A Nanobody Against a Bacterial DUF1830 Protein

The starting design is a nanobody that sits with all three complementarity-determining regions (CDRs) against a bacterial DUF1830 domain-containing protein. Every structure and every effect on binding described here is computed, not measured.

Target: MISSFELWLETEEYETDLDVTDPCDNFCSIAVTLADGRRYAMNVWTFNFLPLARYDDNYDIREGQEPAKYVLPPDLFVERLDRATLETVIVDLLAKNLMNPNWLCQPD

Starting nanobody: EVQLQASGGGLVQAGGSLRLSCAASRSSFRMIITGWYRQAPGKQRELVASIRQYRKPKYPDSVKGRFAISRDNAENTVYLQMNSLKPEDTAVYYCNTLGPFPREFWGQGTQVTVSS

Folding the sequences together gives this model.
Amino acid sequence: MISSFELWLETEEYETDLDVTDPCDNFCSIAVTLADGRRYAMNVWTFNFLPLARYDDNYDIREGQEPAKYVLPPDLFVERLDRATLETVIVDLLAKNLMNPNWLCQPD
Amino acid sequence: EVQLQASGGGLVQAGGSLRLSCAASRSSFRMIITGWYRQAPGKQRELVASIRQYRKPKYPDSVKGRFAISRDNAENTVYLQMNSLKPEDTAVYYCNTLGPFPREFWGQGTQVTVSS
């Protein structure tokens, strides 16, 4: 029997008229709630987002602004930020026992 | 329990400025997407600014160029700088935040009154 979970995906909370994003060039927060009640939260980037994360959106990068010398990484990198891809990734992480304990959210 | 603390409202003359703050009561509460809204008497609540790290802030045309939203991640606080205030900006201002746990939470409002 395959374990079930609930996936919350931040990008599904956006209004389409105001927040158009490319799923291959994006970032978001996700949360996973397992059937036994364990809740995980993690920051997720696409691989393509990493070079963009070096810039503050308030910088004018076209005018030779310097990118940041370092970035602090997300919890997880994925190819695409869409529900189908993320569900596949979460299934694989669960099957391989790779859910990081540091992603656990304590009950209130 | 998580609470949002919105503050900084008051009475100001037209052309003046105010800075509103929105802070979470607990450091473990993560403010993923934060929005400022306002509601004048007899009107629907409207978004006036939203912020998410790595995205350009968003503003409706009515406040663009006059209002600026910013985030201080170290203090887990979001600010709204309101410049060139007009009597039309008179409203109760609310902040909200979206996150996974809880999914959505609203702060108490702070009154902004702009006299002519």

Residues are numbered sequentially along each chain, without an antibody numbering scheme. In CDR1, Ile32 and Ile33 lie against the target's Glu10, with Ile33 also reaching Tyr14. In CDR2, Arg52 forms a salt bridge with Glu10, Arg55 hydrogen-bonds to Tyr14 and Asn26, and Tyr54 rests on the target's Phe27, Trp45, Phe49 and Ala53. CDR3 covers target residues Trp8, Ala31 and Arg39. All substitutions are in the nanobody, and each candidate is compared with the parent, the best design up to that point.

1. With L98K and P102G in CDR3, the nanobody is predicted to bind better. Leu98 only grazes the target's Glu13, whereas Lys98 lies against Tyr14. Pro102 has no steady contact, and Gly102 brushes Trp8, Glu13 and Tyr14. The pose shifts: the backbones of binder Gly99 and Arg103 gain hydrogen bonds to Tyr14, while Arg55 leaves Tyr14, Ile33 leaves Glu10, and Arg103 nears the like-charged target Arg39. The new backbone bonds may outweigh these costs. Both substitutions are carried forward.

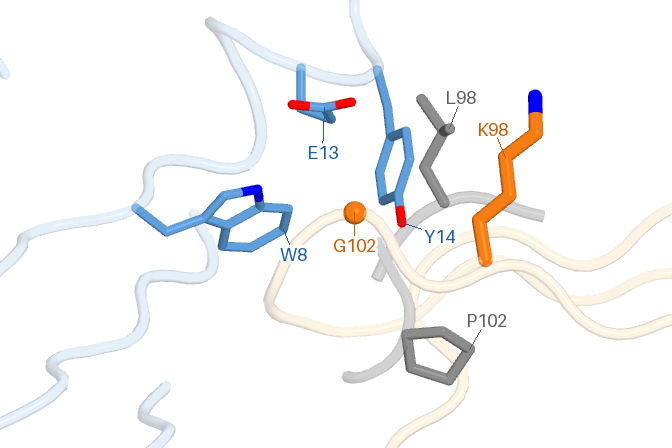
L98K and P102G beside target Trp8, Glu13 and Tyr14, with old side chains in gray, new ones in orange and target residues in blue. These views use one predicted model apiece and draw its polar contacts as dashes; only those that persist from model to model count as bonds in the text.

2. G99S and R103K, also in CDR3, bring a large predicted loss. In the parent, both positions bond to the target's Tyr14 through their backbones, and Arg103 forms a salt bridge with Asp108. The candidate has no reliable pose. Lysine keeps the charge, so a side chain crowding position 99 is the likelier cause, though this pair cannot establish it.

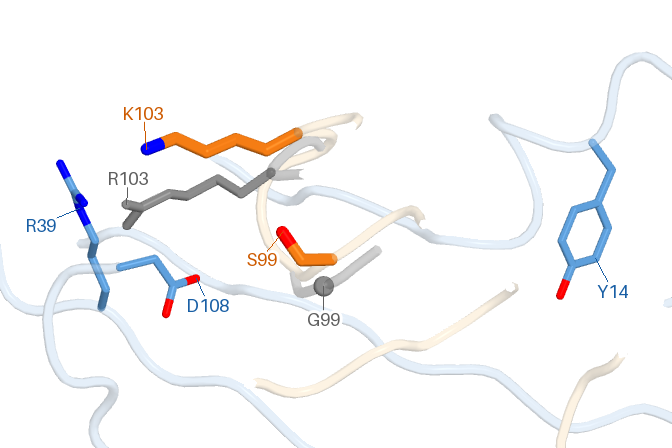
G99S and R103K with target Tyr14, Arg39 and Asp108.

3. The next candidate carries Y54R and R55S in CDR2 and is predicted to bind far more weakly. No convincing complex emerges. Arginine puts a charge where Tyr54 meets a largely aromatic target patch, and serine is probably too short to reproduce the contacts of Arg55 with target Asn26 and Phe27. Either change could be responsible.

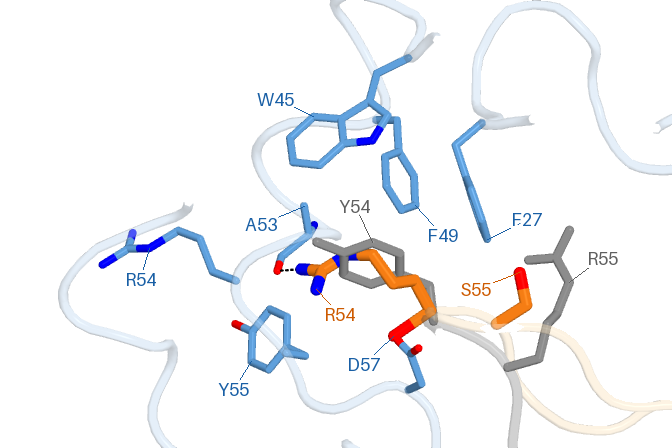
Y54R and R55S near target Phe27, Trp45, Phe49 and Ala53.

4. When I32D in CDR1 joins R52I in CDR2, predicted affinity falls steeply. The parent's Ile32 fits against target Trp8, Glu10 and Ser29, and Arg52 pairs with Glu10 while leaning on Phe27. Adding an acid beside Glu10 and removing its positive partner could explain why the candidate finds no dependable position.

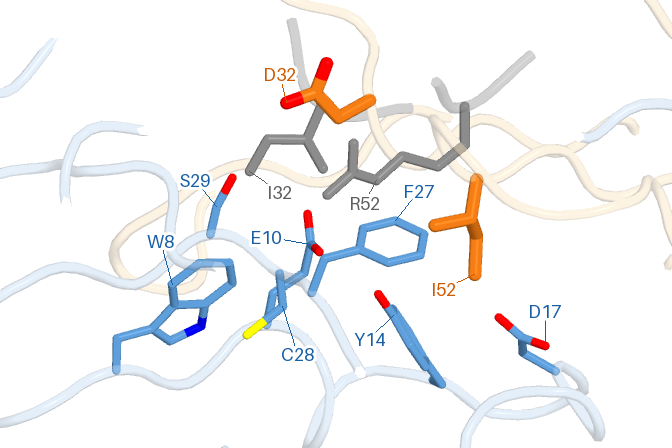
I32D and R52I around target Trp8, Glu10, Phe27 and Ser29.

5. I33L in CDR1 and K56R in CDR2 give a candidate predicted to bind much worse. In the parent, Ile33 touches the target's Tyr14 and Lys56 its Asp57. Both substitutions preserve chemical character, yet the placement becomes uncertain, a result these contacts do not explain.

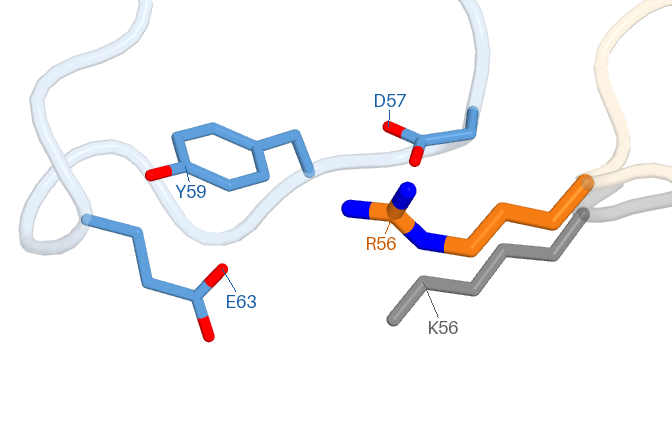
K56R near target Asp57, Tyr59 and Glu63, with the candidate laid onto the parent's pose.

6. Predicted affinity falls with R26S and I33E, both in CDR1. Position 26 is peripheral: arginine skims target Gln106 and Pro107, and serine still skims Gln106. Glu33, however, loses the contact that isoleucine makes with Tyr14. A carboxylate is a poor replacement for hydrocarbon against an aromatic ring, which makes I33E the more plausible cause.

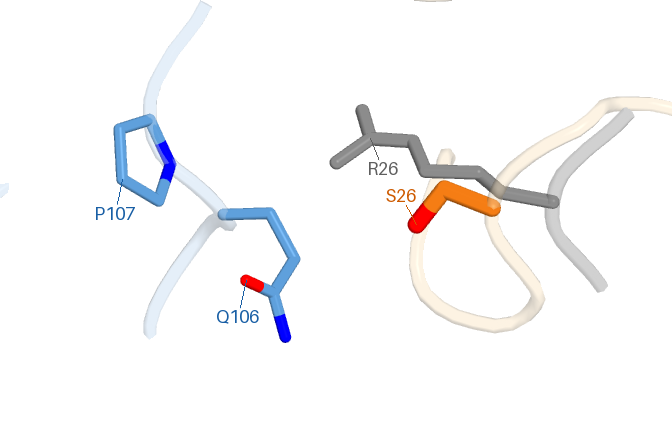
R26S beside target Gln106 and Pro107.

7. With F101W alone in CDR3, the nanobody is predicted to bind more tightly. Phe101 rests on target Ala31 and Arg39. Trp101 keeps both, extends to Tyr40 and Cys105, and hydrogen-bonds to Thr33. The indole offers a wider surface and an NH donor that phenylalanine lacks, and both probably contribute. This candidate becomes the parent.

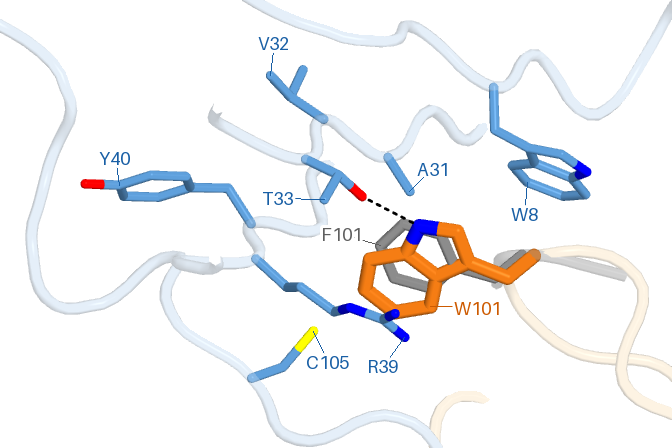
F101W among target Ala31, Thr33, Arg39, Tyr40 and Cys105.

8. R52E and K56E in CDR2 produce a severe predicted loss. The parent's Arg52 pairs with target Glu10, and Lys56 lies at the fringe of Asp17 and Asp57. Both charge reversals therefore set acid against acid, and repulsion is a reasonable explanation for the lack of a credible pose.

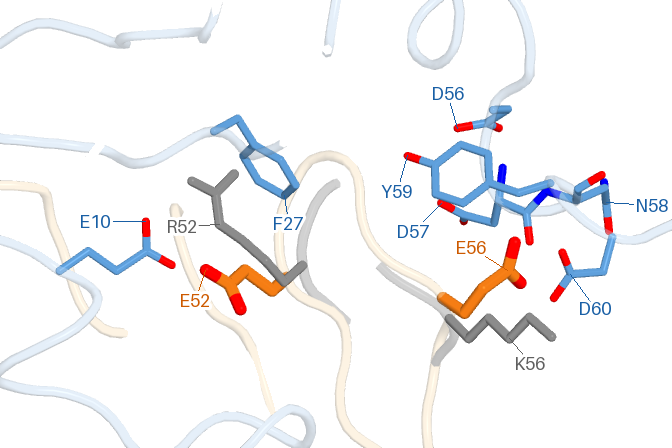
R52E and K56E near target Glu10, Phe27 and Asp57, with the candidate superposed on the parent's pose.

9. The single CDR1 substitution I32L is predicted to bind far worse. Isoleucine nestles against target Trp8, Glu10 and Ser29, but with leucine the complex cannot be placed with confidence. The two are isomers of similar hydrophobicity, so shape appears to matter, perhaps the branch that isoleucine carries close to the backbone.

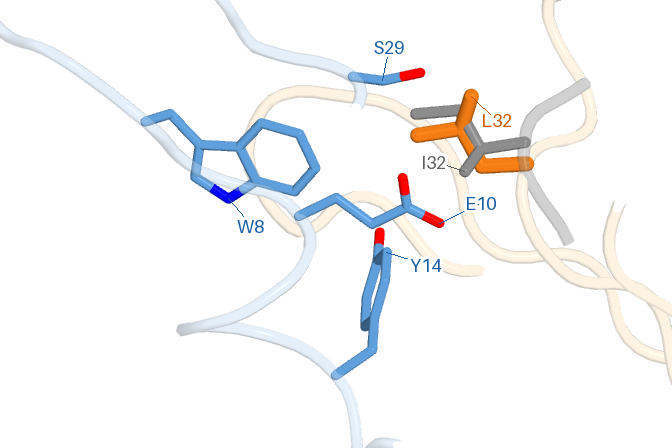
I32L with target Trp8, Glu10, Tyr14 and Ser29.

10. K98L restores the original CDR3 residue, and predicted affinity falls. Leu98 settles on the target's Glu13 instead of Tyr14. Binder Gly99 and Arg103 lose their backbone hydrogen bonds to Tyr14, and Tyr54 loses one to Asp57, although Lys56 gains contact with target Tyr59. This isolates a contribution from Lys98, which seems to hold CDR3 where its backbone can engage Tyr14.

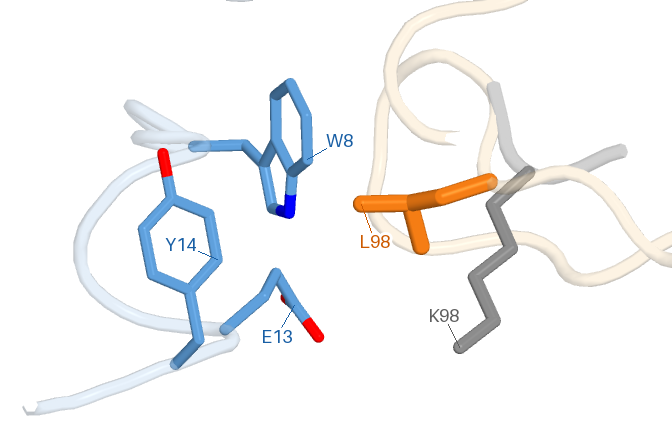
K98L beside target Trp8, Glu13 and Tyr14.

11. Combining P57E in CDR2 with F105L in CDR3 gives a candidate predicted to bind much more weakly. It has no trustworthy pose, although Pro57 barely reaches the target's Asp57 and Phe105 makes no lasting target contact. The contacts offer little explanation. Altered loop conformation or repulsion between the new glutamate and Asp57 is possible.

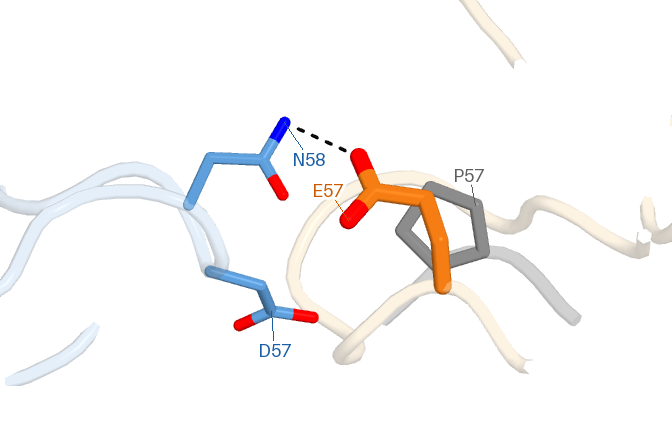
P57E near target Asp57 and Asn58.

12. F29Y and M31I in CDR1 yield a predicted gain. Neither position has a steady target contact before or after. Elsewhere, binder Pro100 gains contact with target Trp8, and Tyr54 loses its backbone hydrogen bond to Asp57. The benefit may be indirect, through the shape of CDR1, and cannot be assigned to either substitution. Both pass into the parent.

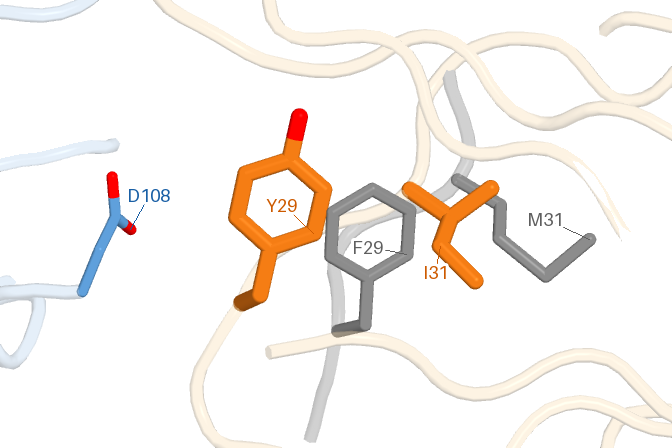
F29Y and M31I, shown with target Asp108.

13. With Y54D in CDR2 and G99D in CDR3, predicted affinity drops sharply. No reliable arrangement is found. One aspartate replaces the ring that lies on target Phe27, Trp45, Phe49 and Ala53, and the other adds bulk and charge where the Gly99 backbone bonds to Tyr14. Both could be costly on this acidic target.

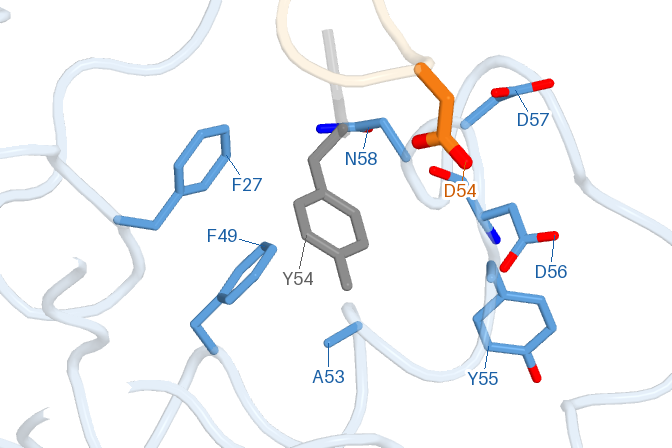
Y54D near target Phe27, Phe49 and Ala53, with the candidate overlaid on the parent's pose.

14. A candidate bearing I32G in CDR1 and R52Y in CDR2 is predicted to bind far worse. Glycine removes the side chain that fits against target Trp8, Glu10 and Ser29. Tyrosine might still lean on Phe27, but cannot form a salt bridge with Glu10. The pose is unresolved, consistent with a need for either or both parent residues.

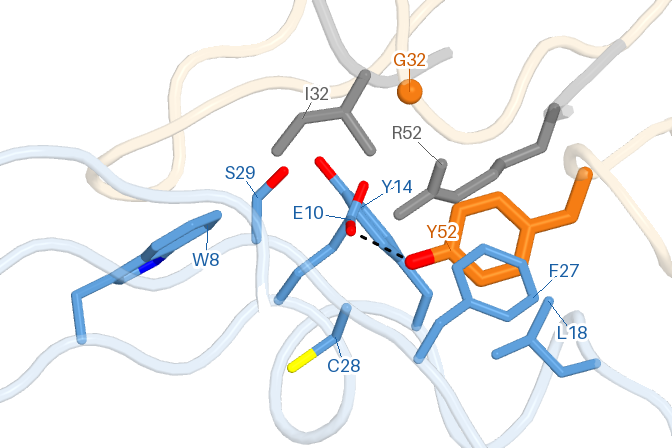
I32G and R52Y around target Trp8, Glu10, Phe27 and Ser29.

15. R30Q in CDR1 and R55D in CDR2 lead to a large predicted loss. The parent's Arg30 forms a salt bridge with target Asp75 and a hydrogen bond to the Ala41 backbone, while Arg55 engages Asn26 and Phe27. Glutamine is neutral, and aspartate is short and negative. Losing either arginine may account for the absence of a well-defined complex.

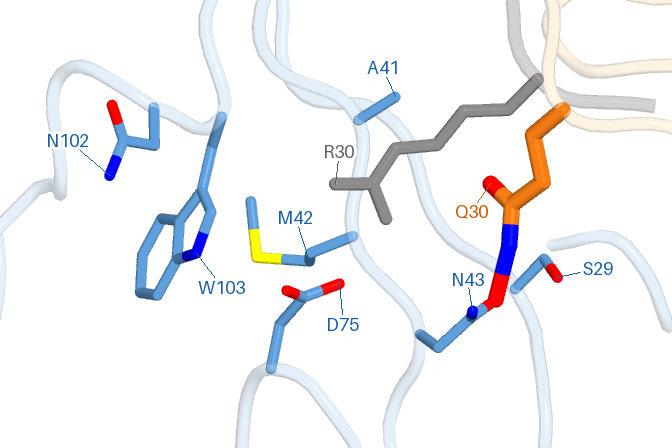
R30Q near target Ala41, Asn43 and Asp75.

16. Y54F in CDR2 and R103K in CDR3 leave predicted affinity essentially unchanged. Phe54 covers the same four target residues as tyrosine, suggesting that the ring matters more than the hydroxyl. Lys103 keeps the salt bridge to target Asp108, with less packing but without the close approach to Arg39. Binder Lys58 gains a hydrogen bond to the Glu15 backbone, and Arg55 loses its bond to Asn26. The tolerance of lysine here points further toward G99S as the problem in candidate 2. The parent is retained.

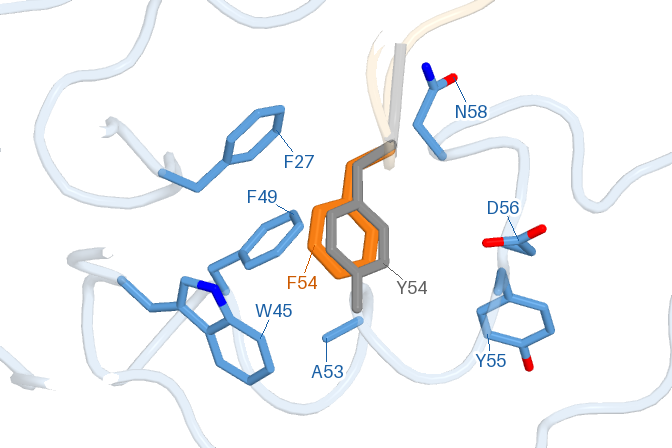
Y54F against target Phe27, Trp45, Phe49 and Ala53.

The best design overall is candidate 12, which carries F29Y, M31I, L98K, F101W and P102G. It is predicted to bind far better than the starting nanobody, with a confidently modelled interface.

Final nanobody: EVQLQASGGGLVQAGGSLRLSCAASRSSYRIIITGWYRQAPGKQRELVASIRQYRKPKYPDSVKGRFAISRDNAENTVYLQMNSLKPEDTAVYYCNTKGPWGREFWGQGTQVTVSS

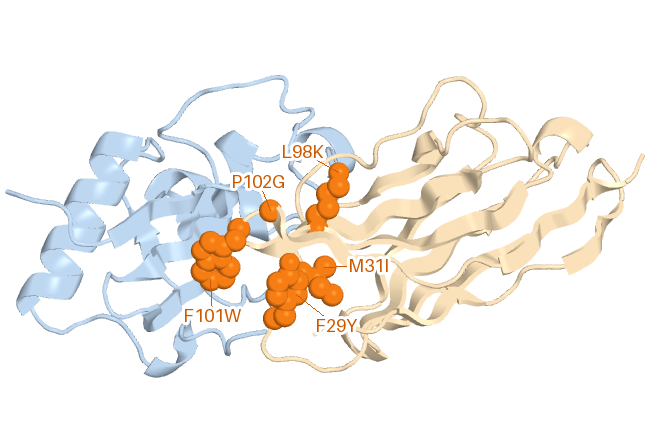
The final complex, with the target in pale blue, the binder in pale orange and side chains that differ from the start as orange spheres.

Against this target, the predictions most directly favor three binder residues, each tested alone: isoleucine at 32 against target Trp8, Glu10 and Ser29; lysine at 98 against Tyr14; and tryptophan at 101, spanning Ala31, Arg39, Tyr40 and Cys105 and bonding to Thr33.

Paired substitutions support the rest less directly. The predictions favor an aromatic ring at binder position 54 for the target's Phe27, Trp45 and Phe49, and isoleucine at 33 and glycine at 99 beside Tyr14. They favor arginines at 30, 52 and 55, facing Asp75, Glu10 and Asn26 respectively, and either arginine or lysine at 103 for Asp108. Tyr29, Ile31 and Gly102 are worth retaining, though their separate effects are unknown. The changes to avoid are new acidic side chains at this interface, loss of the ring at 54 and added bulk at 99. Even a conservative exchange needs caution, since leucine at 32 alone brings a large predicted loss.